# Side-chain changes in a nanobody against a Paraburkholderia Hpt domain protein

The target is an Hpt domain protein from Paraburkholderia, and the sequence used here may be just one domain of it. The site is a helical surface where hydrophobic side chains lie among polar and acidic ones.

Target sequence: MMVPWKRPVFGSAVEADSLQERIDVLALGDPAVAQDVTSTLINTNCATLLYMTTAWENKDWDSLGRAAHRLAGSVSMLQCTGEIGLAVRLERAALEHDTSALATLLPVVMESVARLNDRLGALLT

Starting nanobody (VHH): QLQLVESGGGLVQAGGSMRLSCAASRNVRSLIMGWHRQAPGKQRELVAKILSGVTDYADSVKGRFTISRDNTKNTVYLQMNSLKVEDTAVYYCAALIFTIAEYYWGQGTQVTVSS

Co-folded model of the target and the binder:
Amino acid sequence: MMVPWKRPVFGSAVEADSLQERIDVLALGDPAVAQDVTSTLINTNCATLLYMTTAWENKDWDSLGRAAHRLAGSVSMLQCTGEIGLAVRLERAALEHDTSALATLLPVVMESVARLNDRLGALLT
Amino acid sequence: QLQLVESGGGLVQAGGSMRLSCAASRNVRSLIMGWHRQAPGKQRELVAKILSGVTDYADSVKGRFTISRDNTKNTVYLQMNSLKVEDTAVYYCAALIFTIAEYYWGQGTQVTVSS
Repeated sequence: MMVPWKRPVFGSAVEADSLQERIDVLALGDPAVAQDVTSTLINTNCATLLYMTTAWENKDWDSLGRAAHRLAGSVSMLQCTGEIGLAVRLERAALEHDTSALATLLPVVMESVARLNDRLGALLT
Repeated sequence: QLQLVESGGGLVQAGGSMRLSCAASRNVRSLIMGWHRQAPGKQRELVAKILSGVTDYADSVKGRFTISRDNTKNTVYLQMNSLKVEDTAVYYCAALIFTIAEYYWGQGTQVTVSS
């Protein structure tokens, strides 16, 4: 005989339609924590962008690679697949000292993060 | 075609305070804005940067200098407190357009800190 109800699924990937839903998962449904997480992510992303420009100016490819690695981790928490891919490519280019790829990728990464921060900012009350 | 004009520099005694202003000719809200300085015989160095409300400072000025912005006036400020003789330099306002090779610079303003 079939059981008439479905069990909750725990620990599975959340198929969120929106950035808000992904934040809510991180915050375990607590609205105050969701606001803090969102604000922290925005500030962390801005700090990373500022650091990336200094690293690029100084031709400090190690620092640029570390910044890209940090960015990849940050956007992975939000499951932002496109931004993750860009950050990983930027990190690889920095590790390889591929200045042509860095010059191409860095503006694209910065723009994608700025757009993500605009979306995150829209979630703050 | 972005113009940056610094003001507020001059002579100040060590331990004193001074505020520099940088007026932009157009909206710079989405840009990384900053202050750099060049002391006699030295290379130009970063002092402070700002993007939105997030700031970054050179170690030598942390706790003494504050960068801020007023987007309604397209103006960036550098509040300098507890000034030292070592802070003597020409201070330049800078804007980074999202082309990573291109800073736009002001003409600079002299800050002289006397002992």

Residues are numbered sequentially along each chain, not by an antibody scheme. All structures and outcomes here are computed predictions, and none has been measured.

At the start, the binder's Ile32 in CDR1 and Lys49, Leu51 and Val54 in CDR2 gather around target Leu50. In CDR3, Leu96 rests on target Thr53, Phe98 meets Met110, Ile100 lies against the patch around Trp56 and Leu106, and Tyr103 hydrogen-bonds to Glu57. Each design is compared with the working design, the best one so far.

## CDR2 and the surface around target Leu50

Val54Tyr with Asp56Val leaves predicted binding about the same. Binder Val54 lies against target Asn43, Cys46, Ala47 and Leu50, whereas tyrosine keeps only Asn43 and Ala47. Binder position 56 hardly reaches the target with either side chain. New packing elsewhere, including binder Ser52 on target Cys46, may offset what is lost. Neither change is kept.

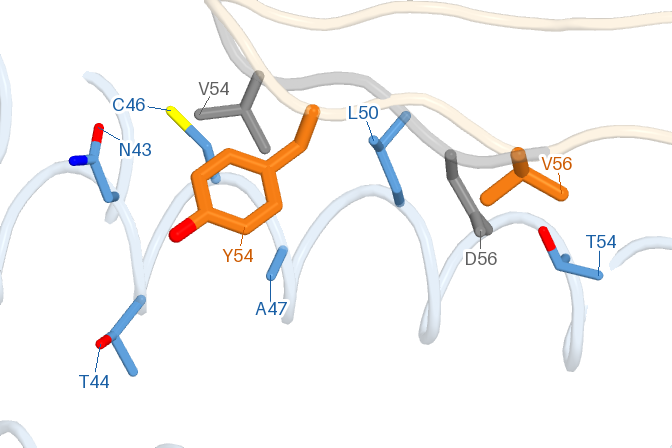
Val54Tyr and Asp56Val near target Asn43, Cys46, Ala47 and Leu50, with old side chains gray, new ones orange and target residues blue. Dashes in these pictures mark polar contacts in a single prediction; the text follows the consensus of the predictions, so the two can differ.

Leu51Trp brings a large predicted loss. The binder's leucine nestles against target Cys46, Leu49 and Leu50, and with tryptophan the nanobody cannot be placed reliably. The indole is probably too bulky for that space.

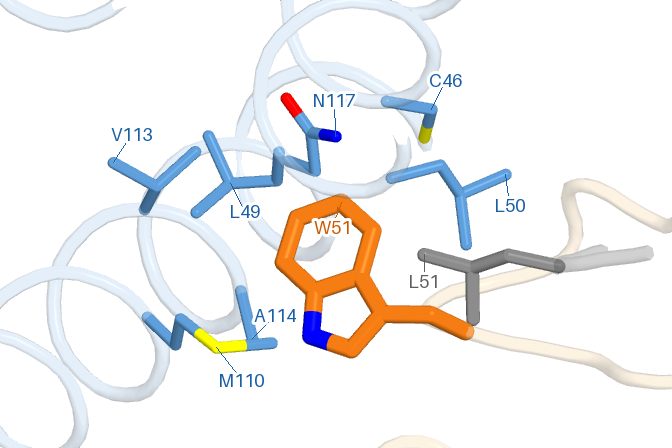
Leu51Trp beside target Cys46, Leu49 and Leu50.

The design with Val54Met and Thr55Trp is predicted to bind worse. Methionine retains target Asn43 and Cys46 but gives up Ala47 and Leu50, while binder position 55 only grazes Leu50 before and after. Binder Ile100 also loses its packing against target Trp56 and Leu106, and binder Ser30 gains a hydrogen bond to target Asp118. The loss cannot be assigned to either change alone.

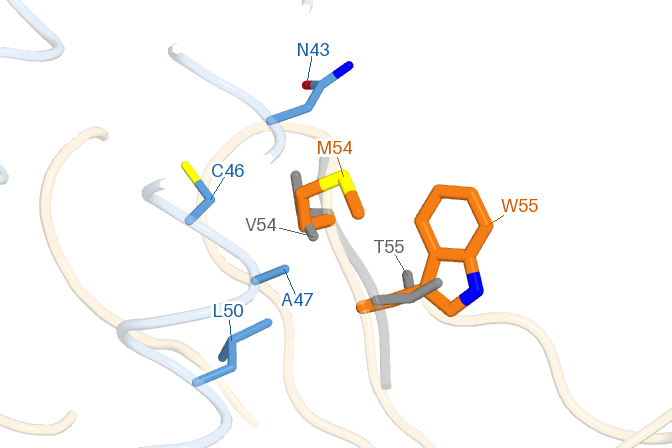
Val54Met and Thr55Trp with target Asn43, Cys46, Ala47 and Leu50.

## CDR3 and CDR1 around target Thr53 and Met110

Tyr103Trp gives a predicted gain and enters the working design. Both rings lie against target Glu57 and hydrogen-bond to it. The broader indole may cover the glutamate better while still offering a donor, but the contacts do not clearly explain the gain, which comes even as binder Ile100 stops packing against target Trp56 and Leu106.

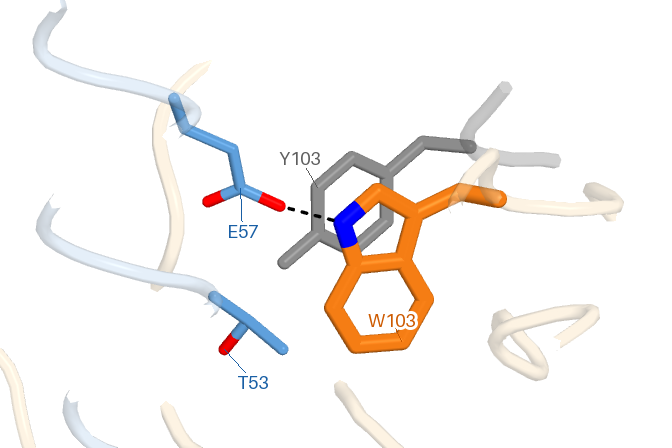
Tyr103Trp beside target Thr53 and Glu57.

With Ile32Leu, the nanobody is predicted to bind far worse. In the working design this CDR1 isoleucine sits on target Leu49 and Leu50, while the variant has no dependable binding arrangement. The side chains are isomers, so the fit probably depends on where the chain branches.

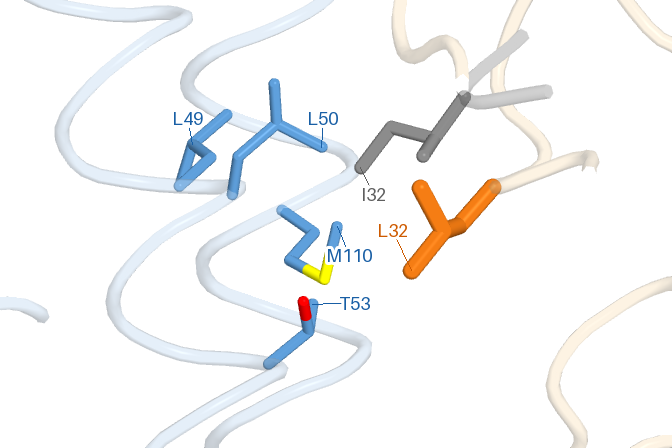
Ile32Leu near target Leu49, Leu50, Thr53 and Met110.

Thr99Ser is predicted to bind better, and it is carried forward. Either residue only skims target Pro107 and Glu111, but nearby the binder's Phe98 gains packing against target Glu111, and its Ala101 against Leu106. Removing threonine's branch next to the backbone may let CDR3 settle more comfortably.

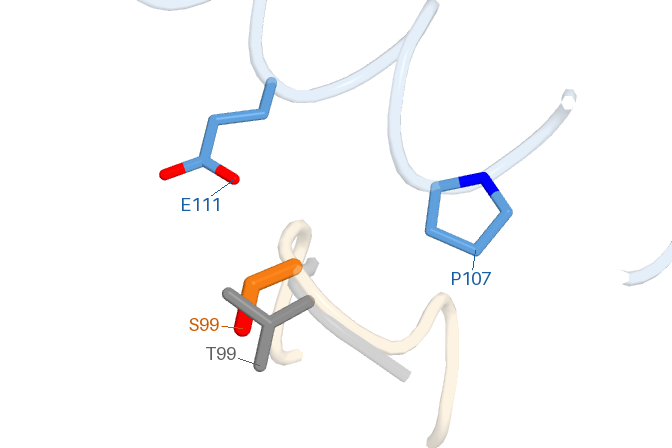
Thr99Ser next to target Pro107 and Glu111.

A large predicted loss follows Leu96Pro. Leucine rests on target Thr53 and Met110, whereas proline makes no consistent contact. Binder Phe98 also loses target Met110 and Glu111, and binder Ile32 trades Leu49 for Met110. Proline restricts the backbone and lacks an amide hydrogen, so it may distort the base of CDR3.

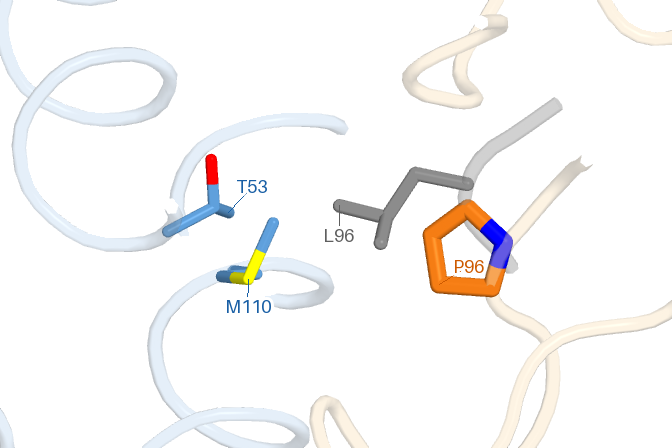
Leu96Pro with target Thr53 and Met110.

Phe98Tyr and Ala101Met together give a large predicted gain, and both join the working design. Alanine reaches target Leu106 and Pro107, and methionine extends that coverage to Trp56 and Met110. Tyrosine keeps phenylalanine's contacts with target Met110 and Glu111 but not Ala114. Binder Leu96 lets go of Met110, Trp103 stops packing against Glu57, and Lys49 loses a hydrogen bond to the target backbone. A long, flexible side chain filling a hydrophobic patch is a plausible source of the gain, although the paired changes share the credit.

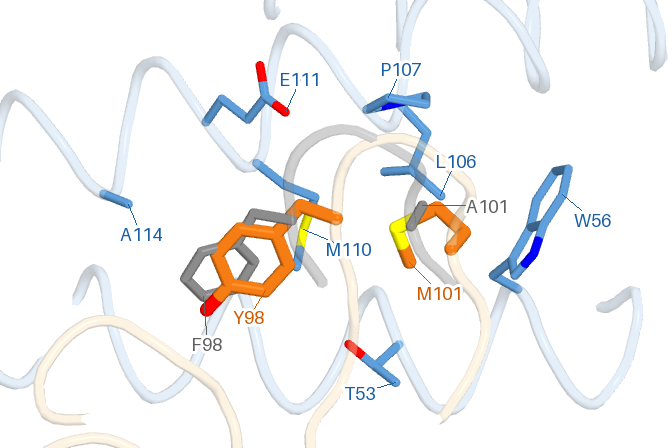
Phe98Tyr and Ala101Met among target Trp56, Leu106, Pro107, Met110 and Glu111.

## The patches at target Leu49 and Glu111

Leu51Tyr comes out as a predicted loss. Tyrosine meets target Cys46, Leu49 and Leu50 just as leucine does, but binder Ile32 loses its contact with Leu49. Taken with the tryptophan result, this suggests that a rigid aromatic ring crowds the spot, and more so as it grows.

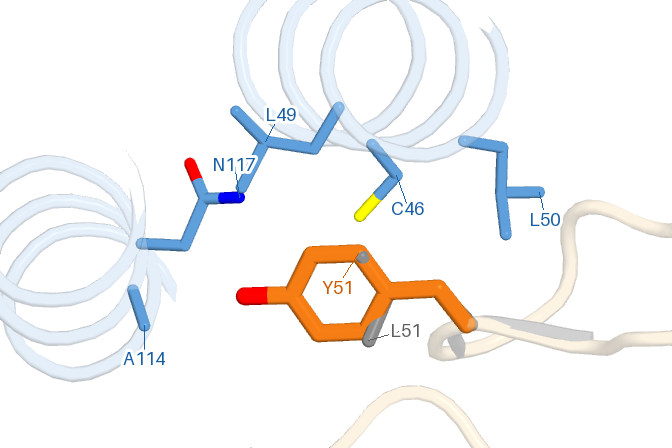
Leu51Tyr beside target Cys46, Leu49 and Leu50.

Tyr98Ser is predicted to weaken binding. The ring lies against target Met110 and Glu111, while serine merely brushes Pro107 and Met110. Binder Ile32 also slips off target Leu49. New hydrogen bonds from binder Lys49 to target Thr53 and the Leu50 backbone apparently do not make up for the missing packing.

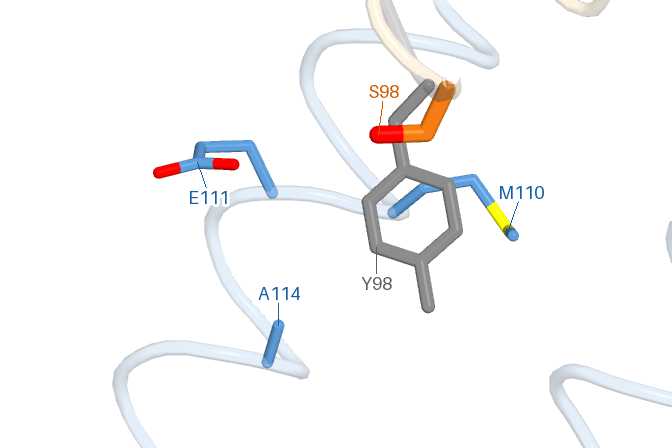
Tyr98Ser near target Met110, Glu111 and Ala114.

Ser99Arg makes little predicted difference, so serine stays. Arginine, like serine, scarcely contacts target Pro107 and Glu111, and no salt bridge appears. A positive charge near an acidic residue does not necessarily pair with it.

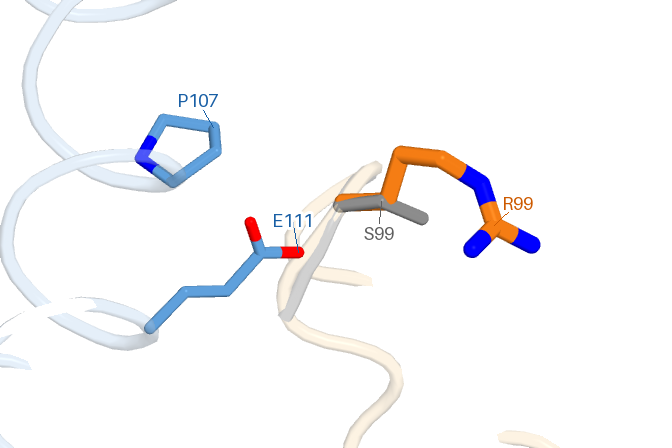
Ser99Arg next to target Pro107 and Glu111.

Combining Lys49Ser with Ser99Trp produces a large predicted loss. Lysine lies along target Leu50 and hydrogen-bonds to Thr54, while serine retains only a glancing contact with Leu50. The nanobody shifts, and Trp99 engages the target's N-terminal stretch, packing against Trp5, Arg7 and Pro8 and hydrogen-bonding to the Pro4 backbone. Binder Leu2, Arg26 and Leu31 also meet Trp5. The missing lysine, the added indole or both could drive this rearrangement.

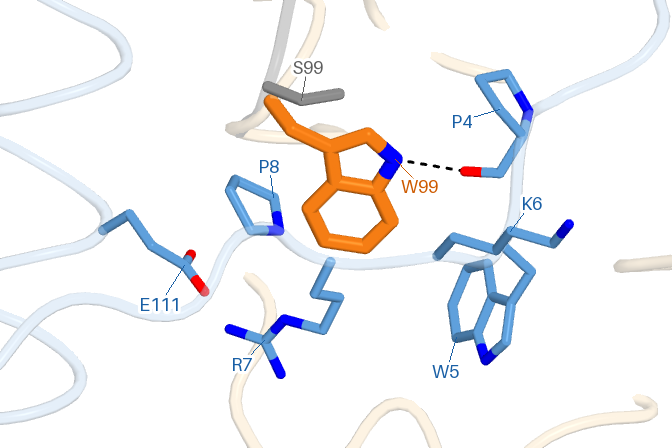
Ser99Trp with target Pro4, Trp5, Arg7, Pro8 and Glu111, the old binder laid onto the new pose.

## Along target Leu50 and Thr53

Leu96Val is predicted to bind about as well as the working design and is not adopted. The shorter valine almost loses leucine's contact with target Thr53. Binder Ile32 leaves target Leu49, while binder Lys49 gains a hydrogen bond to the Leu50 backbone. This tolerance suggests that proline's cost here has more to do with the backbone than with lost packing.

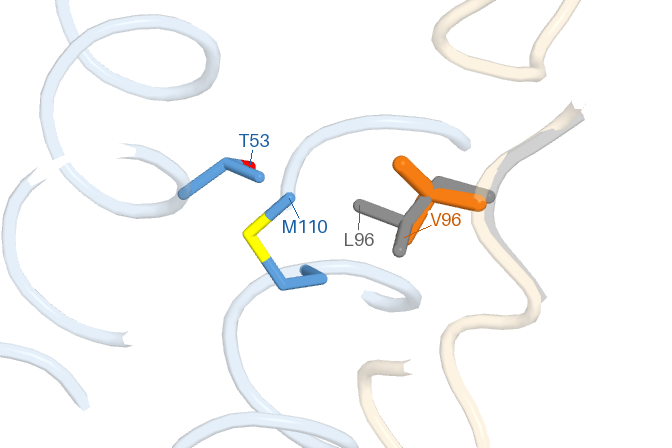
Leu96Val with target Thr53 and Met110.

Predicted binding holds level with Thr55Tyr, and threonine remains. Both side chains only graze target Leu50, so the added ring seems to find nothing to cover.

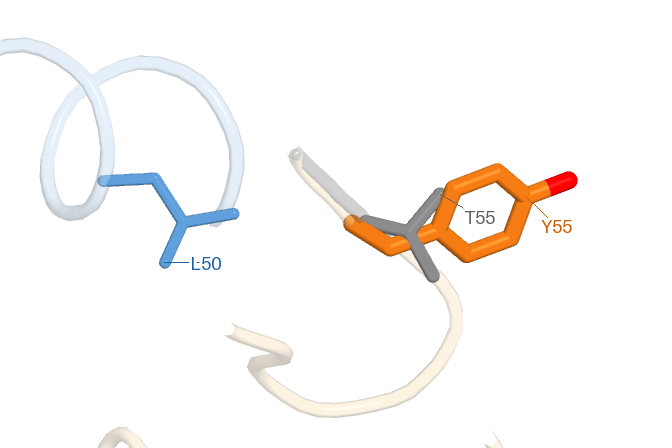
Thr55Tyr near target Leu50.

The design carrying Ile32Trp and Lys49Tyr is predicted to bind much worse. Beforehand, isoleucine covers target Leu49 and Leu50, and lysine spans Leu50 and Thr54. Afterward, the nanobody's position is too uncertain to assign contacts. The rings may overcrowd this area, though their separate effects are unknown.

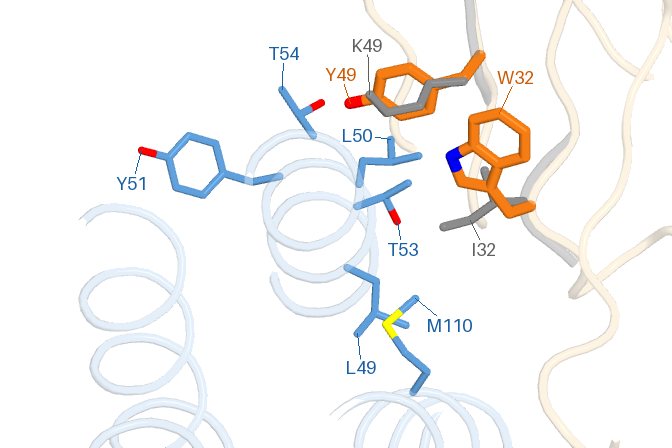
Ile32Trp and Lys49Tyr near target Leu49, Leu50, Thr53 and Thr54, the variant laid onto the earlier design's pose.

Leu51Met is roughly neutral in the prediction, and leucine stays. Methionine preserves the packing against target Cys46, Leu49 and Leu50. Being flexible and close to leucine in volume, it probably adapts to a space that the aromatic rings fit poorly.

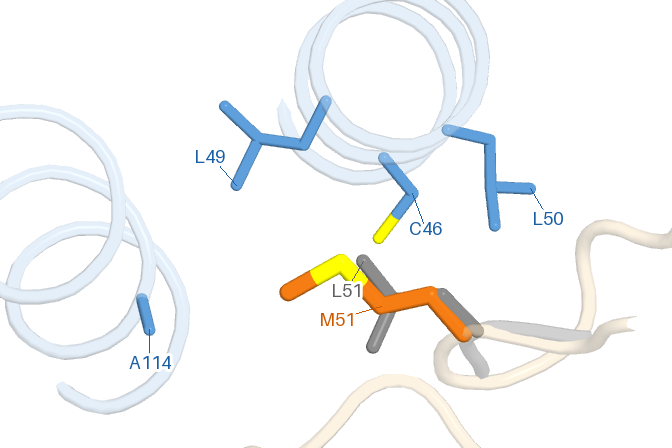
Leu51Met beside target Cys46, Leu49, Leu50 and Ala114.

Thr55Ala yields no clear predicted gain or loss and is set aside. Alanine sits at the fringe of target Leu50, as threonine does. With both a smaller and a larger replacement tolerated, this side chain appears to contribute little.

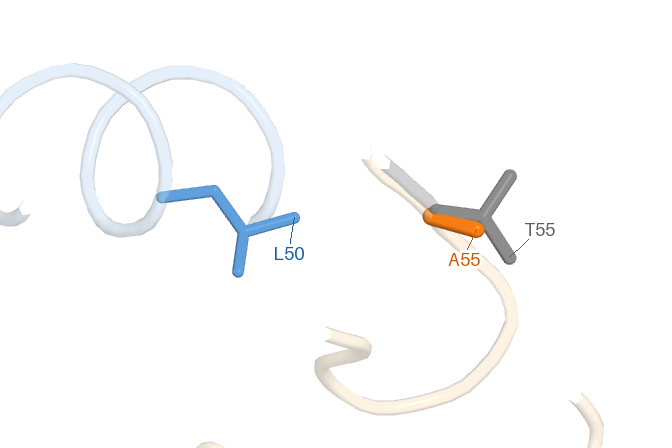
Thr55Ala near target Leu50.

## The target's C-terminal helix

Tyr98Asn results in a predicted loss. Asparagine still reaches target Met110 but loses Glu111. As with serine here, binder Ile32 comes off target Leu49, while binder Lys49 adds hydrogen bonds to Thr53 and the Leu50 backbone. Both small polar replacements seem to lack the broad surface that a ring lays against this helix.

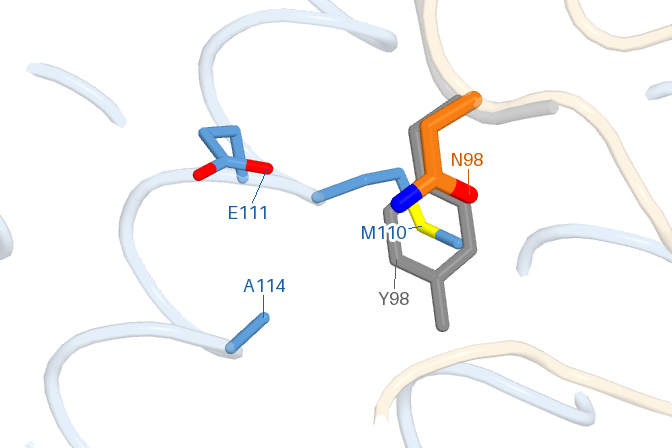
Tyr98Asn with target Met110, Glu111 and Ala114.

Ser52Lys leaves predicted binding essentially unchanged and is not kept. The CDR2 serine hardly reaches target Cys46, whereas lysine lies against Cys46 and Asn117 and forms a salt bridge with Asp118. Binder Ser30 also gains a hydrogen bond to Asp118. The cost of shedding water and ordering a long side chain may cancel the benefit of these contacts.

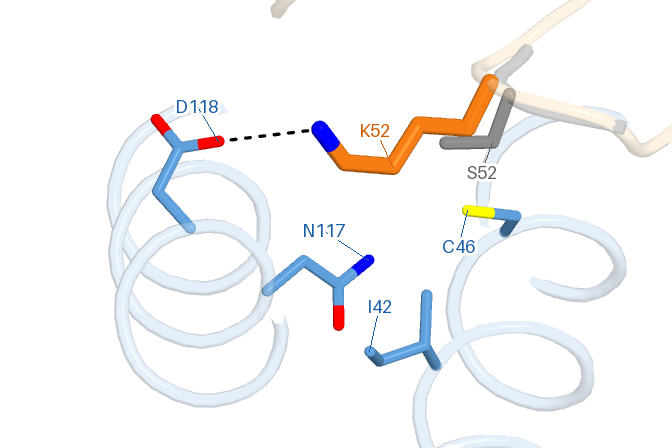
Ser52Lys among target Ile42, Cys46, Asn117 and Asp118.

## The whole interface

The best design of the series carries Phe98Tyr, Thr99Ser, Ala101Met and Tyr103Trp, all in CDR3. It is predicted to bind far better than the start, and its interface is modelled with confidence.

Final sequence: QLQLVESGGGLVQAGGSMRLSCAASRNVRSLIMGWHRQAPGKQRELVAKILSGVTDYADSVKGRFTISRDNTKNTVYLQMNSLKVEDTAVYYCAALIYSIMEWYWGQGTQVTVSS

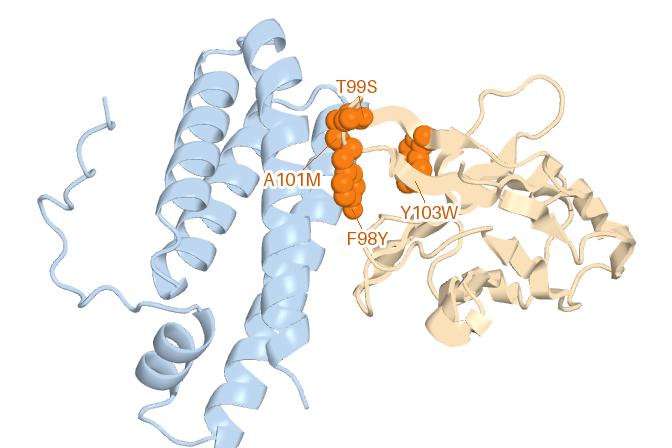
The final complex, with the target pale blue, the binder pale orange and the side chains that differ from the start as orange spheres.

Around target Leu49 and Leu50, the predictions favor closely fitted, medium-sized hydrophobic side chains: isoleucine at binder position 32, where even leucine fares badly, and leucine or methionine at 51. Binder Lys49 and Val54 complete the cover over Leu50, with the lysine also hydrogen-bonding to target Thr54, although neither is varied alone.

In CDR3, they favor an aromatic ring at 98 against target Met110 and Glu111, together with methionine at 101 across Trp56, Leu106, Pro107 and Met110. Tryptophan at 103 is the preferred partner for target Glu57. At binder position 99, serine does better than threonine and arginine does about as well as serine, while 96 accepts leucine or valine.

The predictions argue against aromatic rings at binder position 51, proline at 96 and small polar residues at 98, and against the pairs Ile32Trp with Lys49Tyr, Lys49Ser with Ser99Trp, and Val54Met with Thr55Trp. Added positive charge at 52 or 99 brings no clear benefit. Overall, they favor a binder that keeps a snug fit around target Leu50 while spreading CDR3 over the hydrophobic surface between target Trp56 and Met110.